Edits to a minibinder against a Clostridium DUF1659 domain-containing protein

The target is a DUF1659 domain-containing protein from Clostridium.

Target sequence: MAVEAISLGRTLILGTQVGYDQKGKAIIKKQRFNKIKDNATDENLMSVGEAIGTLLAGELSEVQKEERHALIQG

Starting binder sequence: MEKNLLFPPEKDGESEYQELKISKELAEFLLEKKKQVFDEEEAEDSLGYISYYSEDDDEEEPEEYTLSIYQDKDNPDKYYVIIEQ

A model of the two together, with the target as the first chain:
């Protein structure tokens, strides 16, 4: 019985430093952009992430791609 | 630059609606890249939009926001982005 991996999709994650909390620790806000096309390239993900980053208050410090798969067995 | 959009908007504030003027070049770049990157539903009033979720310290119910791109009807070189919940 074969095990198959089924994609649950990809997420672009942008992290920005927006300030400091009462203890002086940097506050990082993360935004998750779902519904990424299967054929989106890493170059295009980085390009769109940086462009969105220019709109944000704070400083863009993270651009991440997250992929998840479910493992199933018939 | 005096101010950029807050991601996410302040909770309980009137900042749930945010608007930022952007250049035509940035608007066109964003529209082109979103078509290449995101699965897009048809927009009603905007040129295009991108949905996203804020990652809070809790996983119970992430807040969903839209980043929508508009062109001014009276000044076609003027573009802006709206963030709302």
């Amino acid at each position: 019985m074969a095990v198959e991996a089924i994609s649950l999709g990809r997420t672009l994650i942008l992290g920005t430093q927006v300030g400091y909390d009462q203890k002086g620790k940097a506050i990082i806000k993360k935004q998750r952009f779902n519904k990424i096309k299967d054929n989106a390239t890493d170059e295009n993900l980085m390009s769109v992430g940086e462009a969105i980053g220019t709109l944000l208050a704070g400083e863009l410090s993270e651009v991440q791609k997250e992929e998840r798969h479910a493992l199933i067995q018939g | 630059m005096e101010k950029n959009l807050l991601f996410p908007p302040e909770k309980d504030g009137e900042s749930e609606y945010q608007e930022l003027k952007i250049s035509k070049e940035l608007a066109e770049f964003l529209l082109e890249k979103k078509k290449q990157v995101f699965d897009e539903e048809e927009a009603e009033d905007s040129l295009g939009y991108i949905s996203y979720y804020s990652e809070d310290d809790d996983e119970e119910e992430p807040e969903e926001y839209t980043l929508s791109i508009y062109q001014d009807k009276d000044n076609p070189d003027k573009y802006y982005v709206i963030i709302e919940q």

Every structure and binding outcome here is a computed prediction, not a laboratory measurement.

Problem 1. Does the binder lose predicted affinity with F to Y at position 29 and Y to F at position 52?

Solution. No, it gains predicted affinity and becomes the incumbent, the design on which further edits are made. In the binder's helix, position 29 still rests against target A51, and in its first strand, position 52 still meets target Q31 and F33. A ring without a hydroxyl may suit that partly aromatic patch, but this step isolates neither edit.

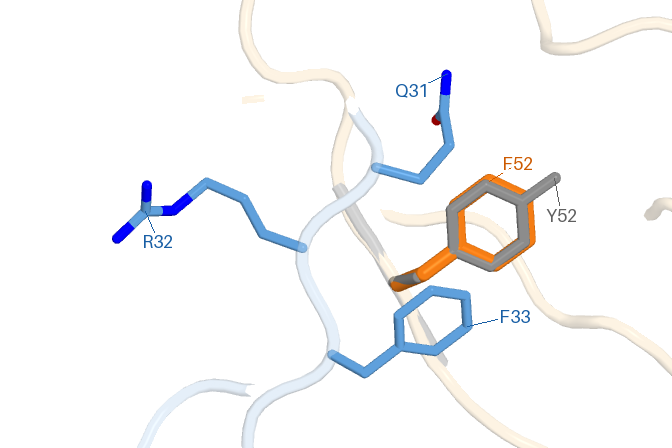
Y to F at position 52 beside target Q31, R32 and F33, with the old side chain gray, the new one orange and target residues blue. Only one of the repeated predictions is pictured each time, with dashes for its possible hydrogen bonds; the text counts only contacts that most of the models share.

Problem 2. Where does a variant with E to L at position 10, L to V at position 30, E to M at position 55 and L to D at position 67 stand relative to the incumbent?

Solution. Far behind in predicted binding. The binder loses the salt bridges from E10 to target K29 and from E55 to target R32. Its L67 lies against target F33 and I52, a nonpolar surface that the charged aspartate abandons, while V30 keeps the leucine's partners. Any of the losses could contribute.

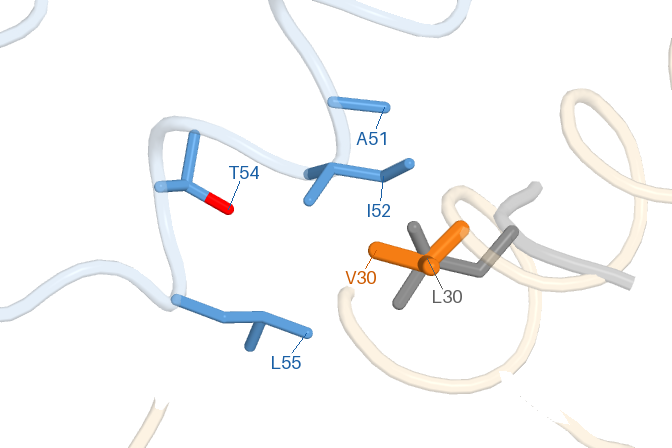
L to V at position 30, near target A51, I52 and L55.

Problem 3. What do F to E at position 7 and Y to F at position 53 do to the interaction?

Solution. Nothing notable: the modelled interaction holds, and the incumbent stays. Binder position 53 hydrogen-bonds to target R32 backbone to backbone, which needs no hydroxyl. Binder E7 only grazes target A57, suggesting that the ring's closer contact there is dispensable.

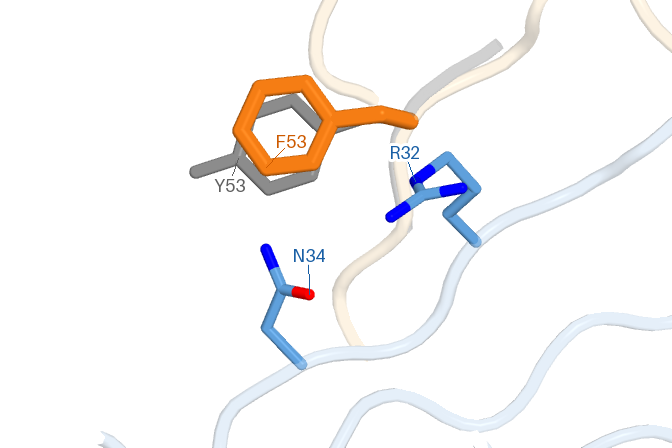
Y to F at position 53, beside target R32 and N34.

Problem 4. Would I to L at position 22, F to M at position 38, D to E at position 39 and L to F at position 67 together mature affinity?

Solution. No, they erode predicted affinity severely, and the variant cannot be placed reliably on the target. In the incumbent, F38 nestles among target F33, I36 and V48, and L67 meets target F33 and I52. Reshaping both side chains may spoil that hydrophobic fit, though the other edits could share the blame.

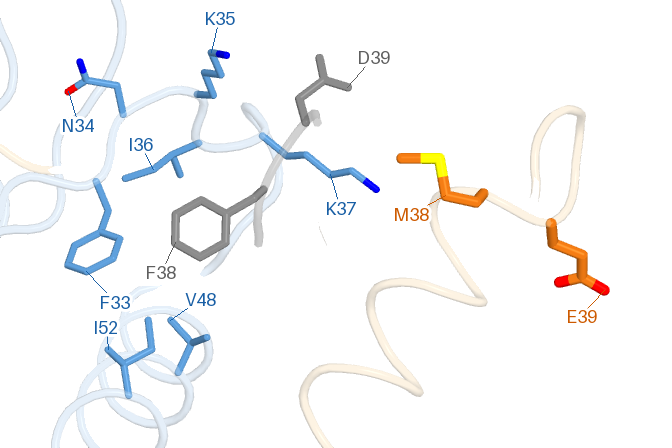
F to M at position 38 and D to E at position 39, overlaid on the incumbent's pose near target F33, I36, K37 and V48.

Problem 5. How would you describe the impact on binding of Q to Y at position 36 and L to W at position 67?

Solution. Strongly negative, by prediction. Binder position 36 touches the target only lightly either way, and W67 still reaches target F33 and I52. Tryptophan may be too bulky there, but the contacts do not clearly explain so large a drop.

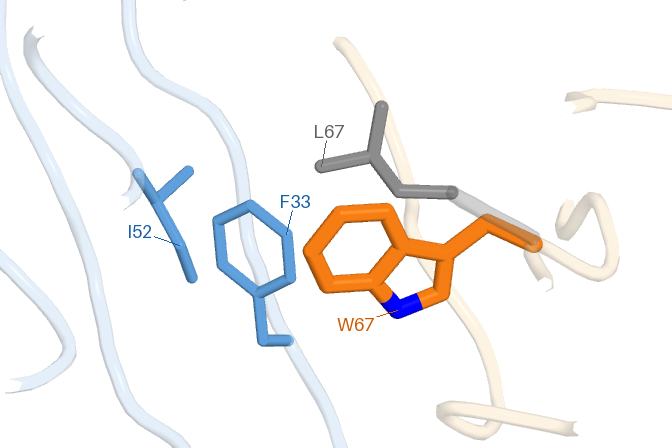
L to W at position 67 by target F33 and I52, with the old binder overlaid on the new pose.

Problem 6. Can a variant with L to I at position 5, I to W at position 22, L to H at position 26 and E to Q at position 40 out-bind the incumbent?

Solution. No, its predicted binding falls short. Binder W22 gains contact with target L55, but neutral Q40 gives up a salt bridge to target K35, and H26 loses a light touch on target T54 and L55. The binder's N-terminal loop also rearranges its backbone bonds, so the cause is uncertain.

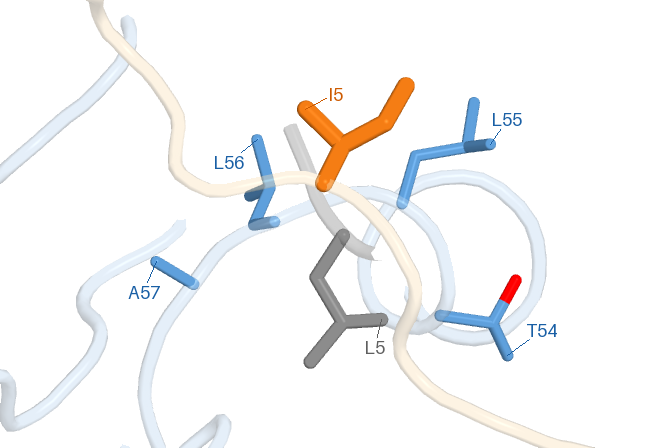
L to I at position 5, near target L55, L56 and A57.

Problem 7. Does the binder lose affinity with L to N at position 6 and S to T at position 51?

Solution. No, predicted affinity is preserved, and the incumbent stays. Binder position 6 gives up its backbone hydrogen bonds to target L55 and A57, but binder L5 picks up the first, perhaps compensating. Binder position 51 remains peripheral.

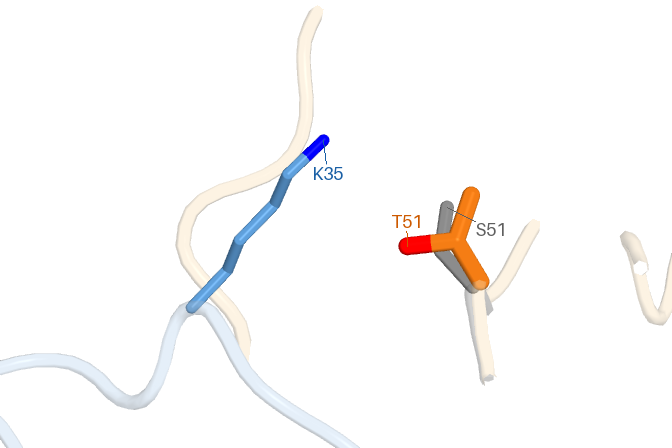
S to T at position 51, beside target K35.

Problem 8. Where does a variant with L to N at position 6, K to R at position 11, D to N at position 39 and Y to F at position 53 stand against the incumbent?

Solution. Ahead in predicted binding, so all four edits enter the new incumbent. Binder N39 and F53 keep the backbone bonds to target K35 and R32 respectively, and position 11 has no lasting contact either way. The backbone bonds to target L55 and A57 pass from binder position 6 to L5 and F7. None of this singles out a cause.

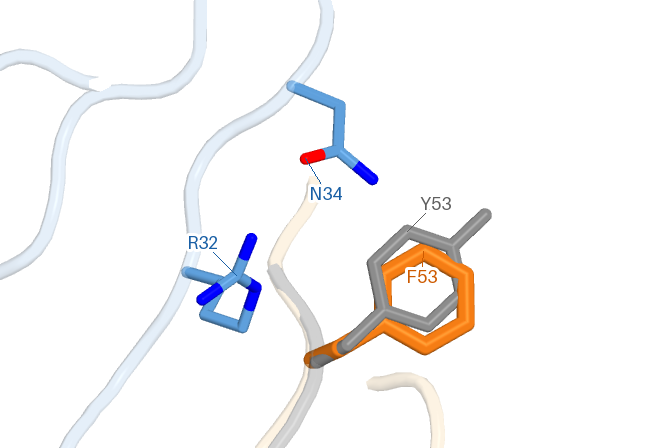
Y to F at position 53, with target R32 and N34.

Problem 9. What do K to E at position 3 and E to H at position 42 do to the interaction?

Solution. They loosen the modelled interaction. Binder K3 merely brushes target T54, and neither new residue holds a contact. The backbone bonds from binder L5 and F7 disappear, so the charge reversal may unsettle their loop indirectly.

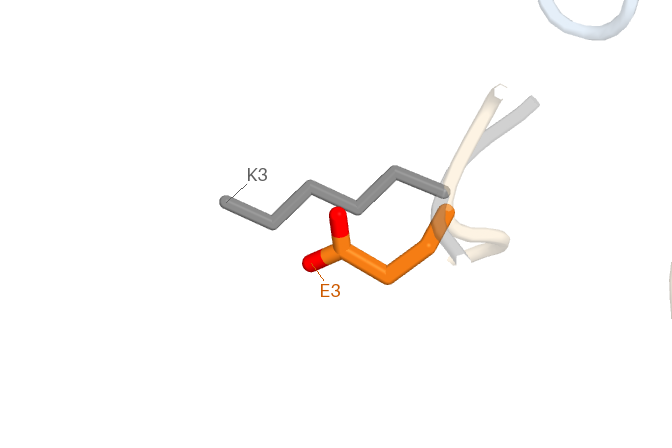
K to E at position 3, with no target residue near enough to draw.

Problem 10. Would F to D at position 38 with S to Y at position 51 count as affinity maturation?

Solution. No, predicted affinity falls sharply, and no dependable binding arrangement emerges. Aspartate puts a charge where the binder's ring meets nonpolar target F33, I36 and V48. That is the likelier cause, although the larger residue at position 51 may contribute.

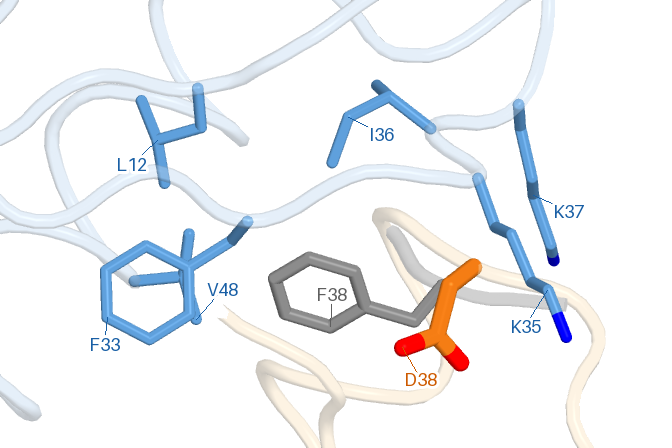
F to D at position 38, among target L12, F33, I36 and V48.

Problem 11. What is the impact on binding of N to D at position 39, E to K at position 41, F to Y at position 52 and F to Y at position 53?

Solution. Negative, according to the prediction. The edited residues keep their partners, and position 41 has none, so their contacts offer little explanation. Elsewhere, binder K33 loses its hydrogen bond to target N44. A cost for restoring the hydroxyl at position 52 would agree with the first step.

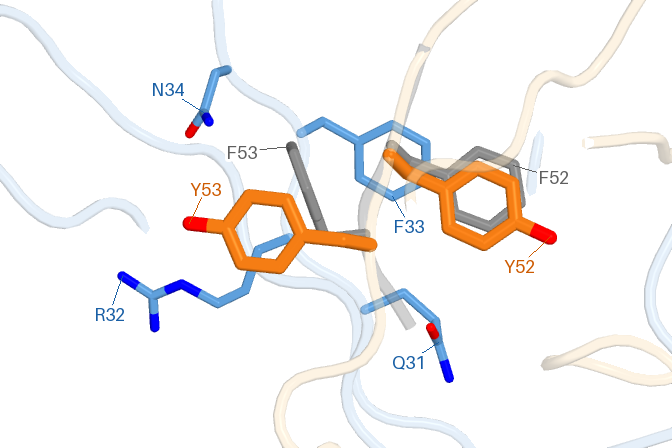
F to Y at positions 52 and 53, along target Q31 to N34.

Problem 12. Can a variant with N to Q at position 4, V to Y at position 37, N to W at position 39 and F to E at position 52 out-bind the incumbent?

Solution. No, it is predicted to fall far short. Binder E52 hydrogen-bonds to target Q31 but loses the ring's contact with target F33. The bulky Y37 and W39 reach more of the target, and the binder shifts position. Those added contacts apparently cannot make up for the altered fit.

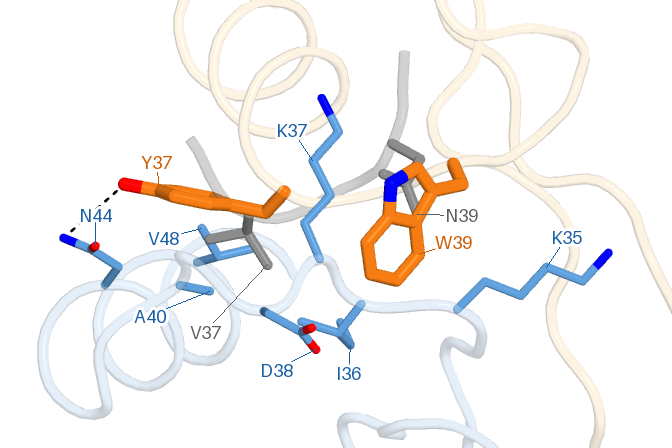
V to Y at position 37 and N to W at position 39, near target K35, K37, N44 and V48.

Problem 13. Does the binder lose affinity with K to D at position 33 and V to I at position 81?

Solution. Yes, the predicted loss is large. Binder K33 hydrogen-bonds to target N44 and lies along target S47 and V48, whereas the short aspartate reaches only V48. Binder I81 gains contact with target L55, so losing the lysine seems the likelier cause, though crowding by isoleucine is possible.

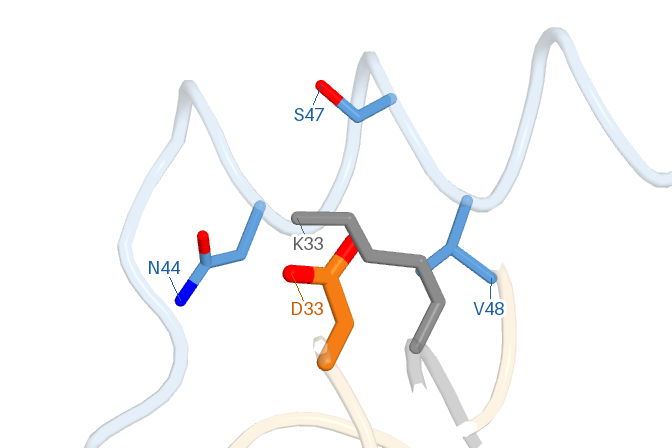
K to D at position 33, facing target N44, S47 and V48.

Problem 14. Where does a variant with L to F at position 26 and F to N at position 52 stand relative to the incumbent?

Solution. Behind it in predicted binding. Binder F26 settles against target A51 and L55, but the small, polar N52 leaves target Q31 and only skims target F33. The lost aromatic contact probably outweighs the new one.

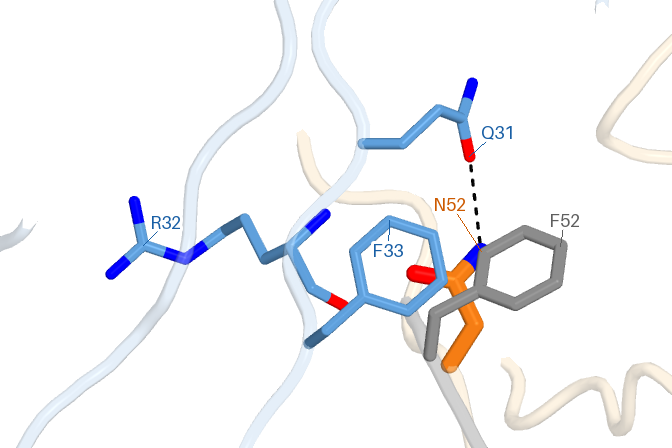
F to N at position 52, beside target Q31, R32 and F33.

Problem 15. What do N to D at position 39 and F to Y at position 53 do to the interaction?

Solution. Nothing notable in the prediction, so the incumbent stays. Both positions keep their backbone bonds, to target K35 and R32. Since this pair is tolerated, the loss in step 11 probably involves the edit at position 41, the one at 52, or both.

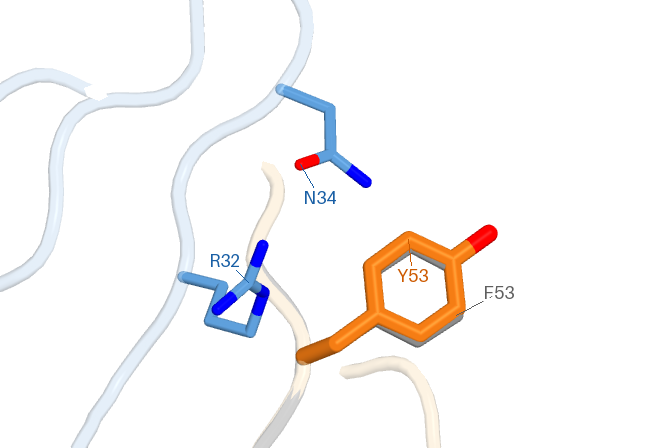
F to Y at position 53, near target R32 and N34.

Problem 16. Would L to F at position 26 with F to Y at position 53 mature affinity?

Solution. No, predicted affinity stays flat, and neither edit is kept. Binder F26 again meets target A51 and L55, while binder L30 and L67 lose contact with target A51 and I52 respectively. Tolerance of F26 here points to the asparagine at position 52 as the liability in step 14.

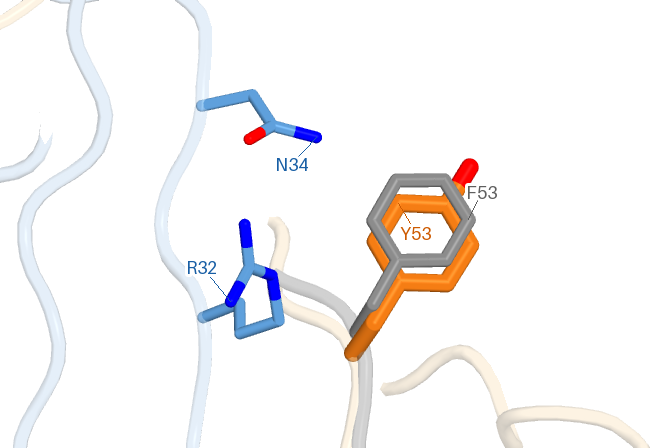
F to Y at position 53, alongside target R32 and N34.

Problem 17. How would you describe the impact of F to I at position 38, F to E at position 52, S to R at position 54 and V to R at position 81?

Solution. Strongly negative for predicted binding, with no trustworthy placement of the binder. Two rings that meet target F33 vanish together, as does the serine that hydrogen-bonds to target Q31, and position 81 gains a charge near target L55. Disrupted hydrophobic packing is a plausible cause.

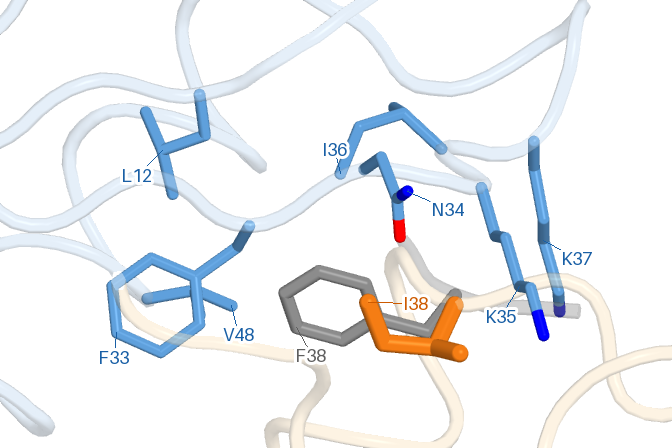
F to I at position 38, among target L12, F33, I36 and V48.

Problem 18. Can a variant with N to R at position 6, Q to P at position 36, F to H at position 52 and E to R at position 55 out-bind the incumbent?

Solution. No, its predicted binding is weaker. Binder P36 lacks glutamine's hydrogen bond to target N44, and H52 loses hold of target Q31 and F33. Binder R55 forfeits the backbone bond to target K30 and the salt bridge to target R32, which may now repel it.

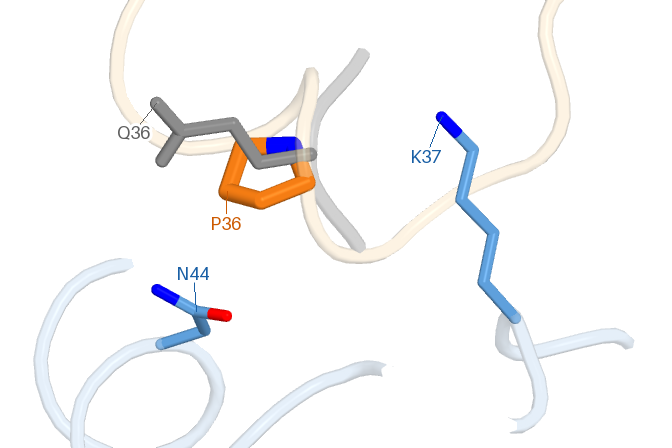
Q to P at position 36, near target K37 and N44.

The best design overall is the incumbent from step 8, which is predicted to bind better than the start and has a confidently modelled interface. It carries L to N at position 6, K to R at position 11, F to Y at position 29, D to N at position 39, and Y to F at positions 52 and 53.

Final sequence: MEKNLNFPPERDGESEYQELKISKELAEYLLEKKKQVFNEEEAEDSLGYISFFSEDDDEEEPEEYTLSIYQDKDNPDKYYVIIEQ

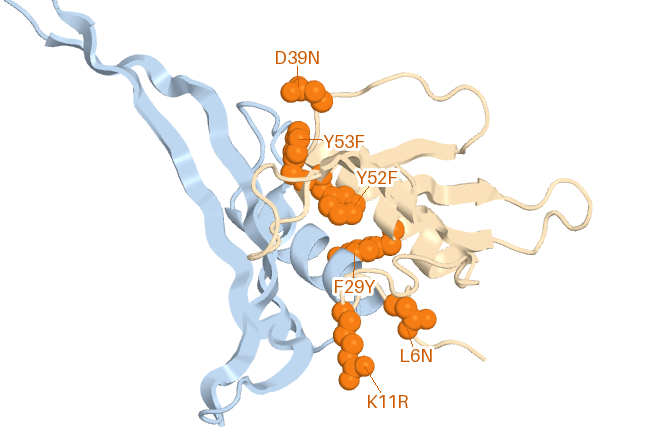
The final complex, with the target pale blue, the binder pale orange and side chains that differ from the start as orange spheres.

The predictions favor a binder that covers the target's hydrophobic patch around F33, I36, V48 and I52, using phenylalanine at positions 38 and 52, valine at 37 and leucine at 67. Around that core, they favor binder K33 and Q36 hydrogen-bonding to target N44, and an acidic E55 paired with target R32. Binder positions 39 and 53 bond through the backbone, accepting N or D and F or Y respectively, while the N-terminal loop can meet target L55 to A57 in more than one way.

Because every step combines edits, these preferences are inferences. They argue against replacing the ring at binder position 38, putting polar or charged residues at 52, adding bulk or charge at 67, and reversing the charge at 33 or 55.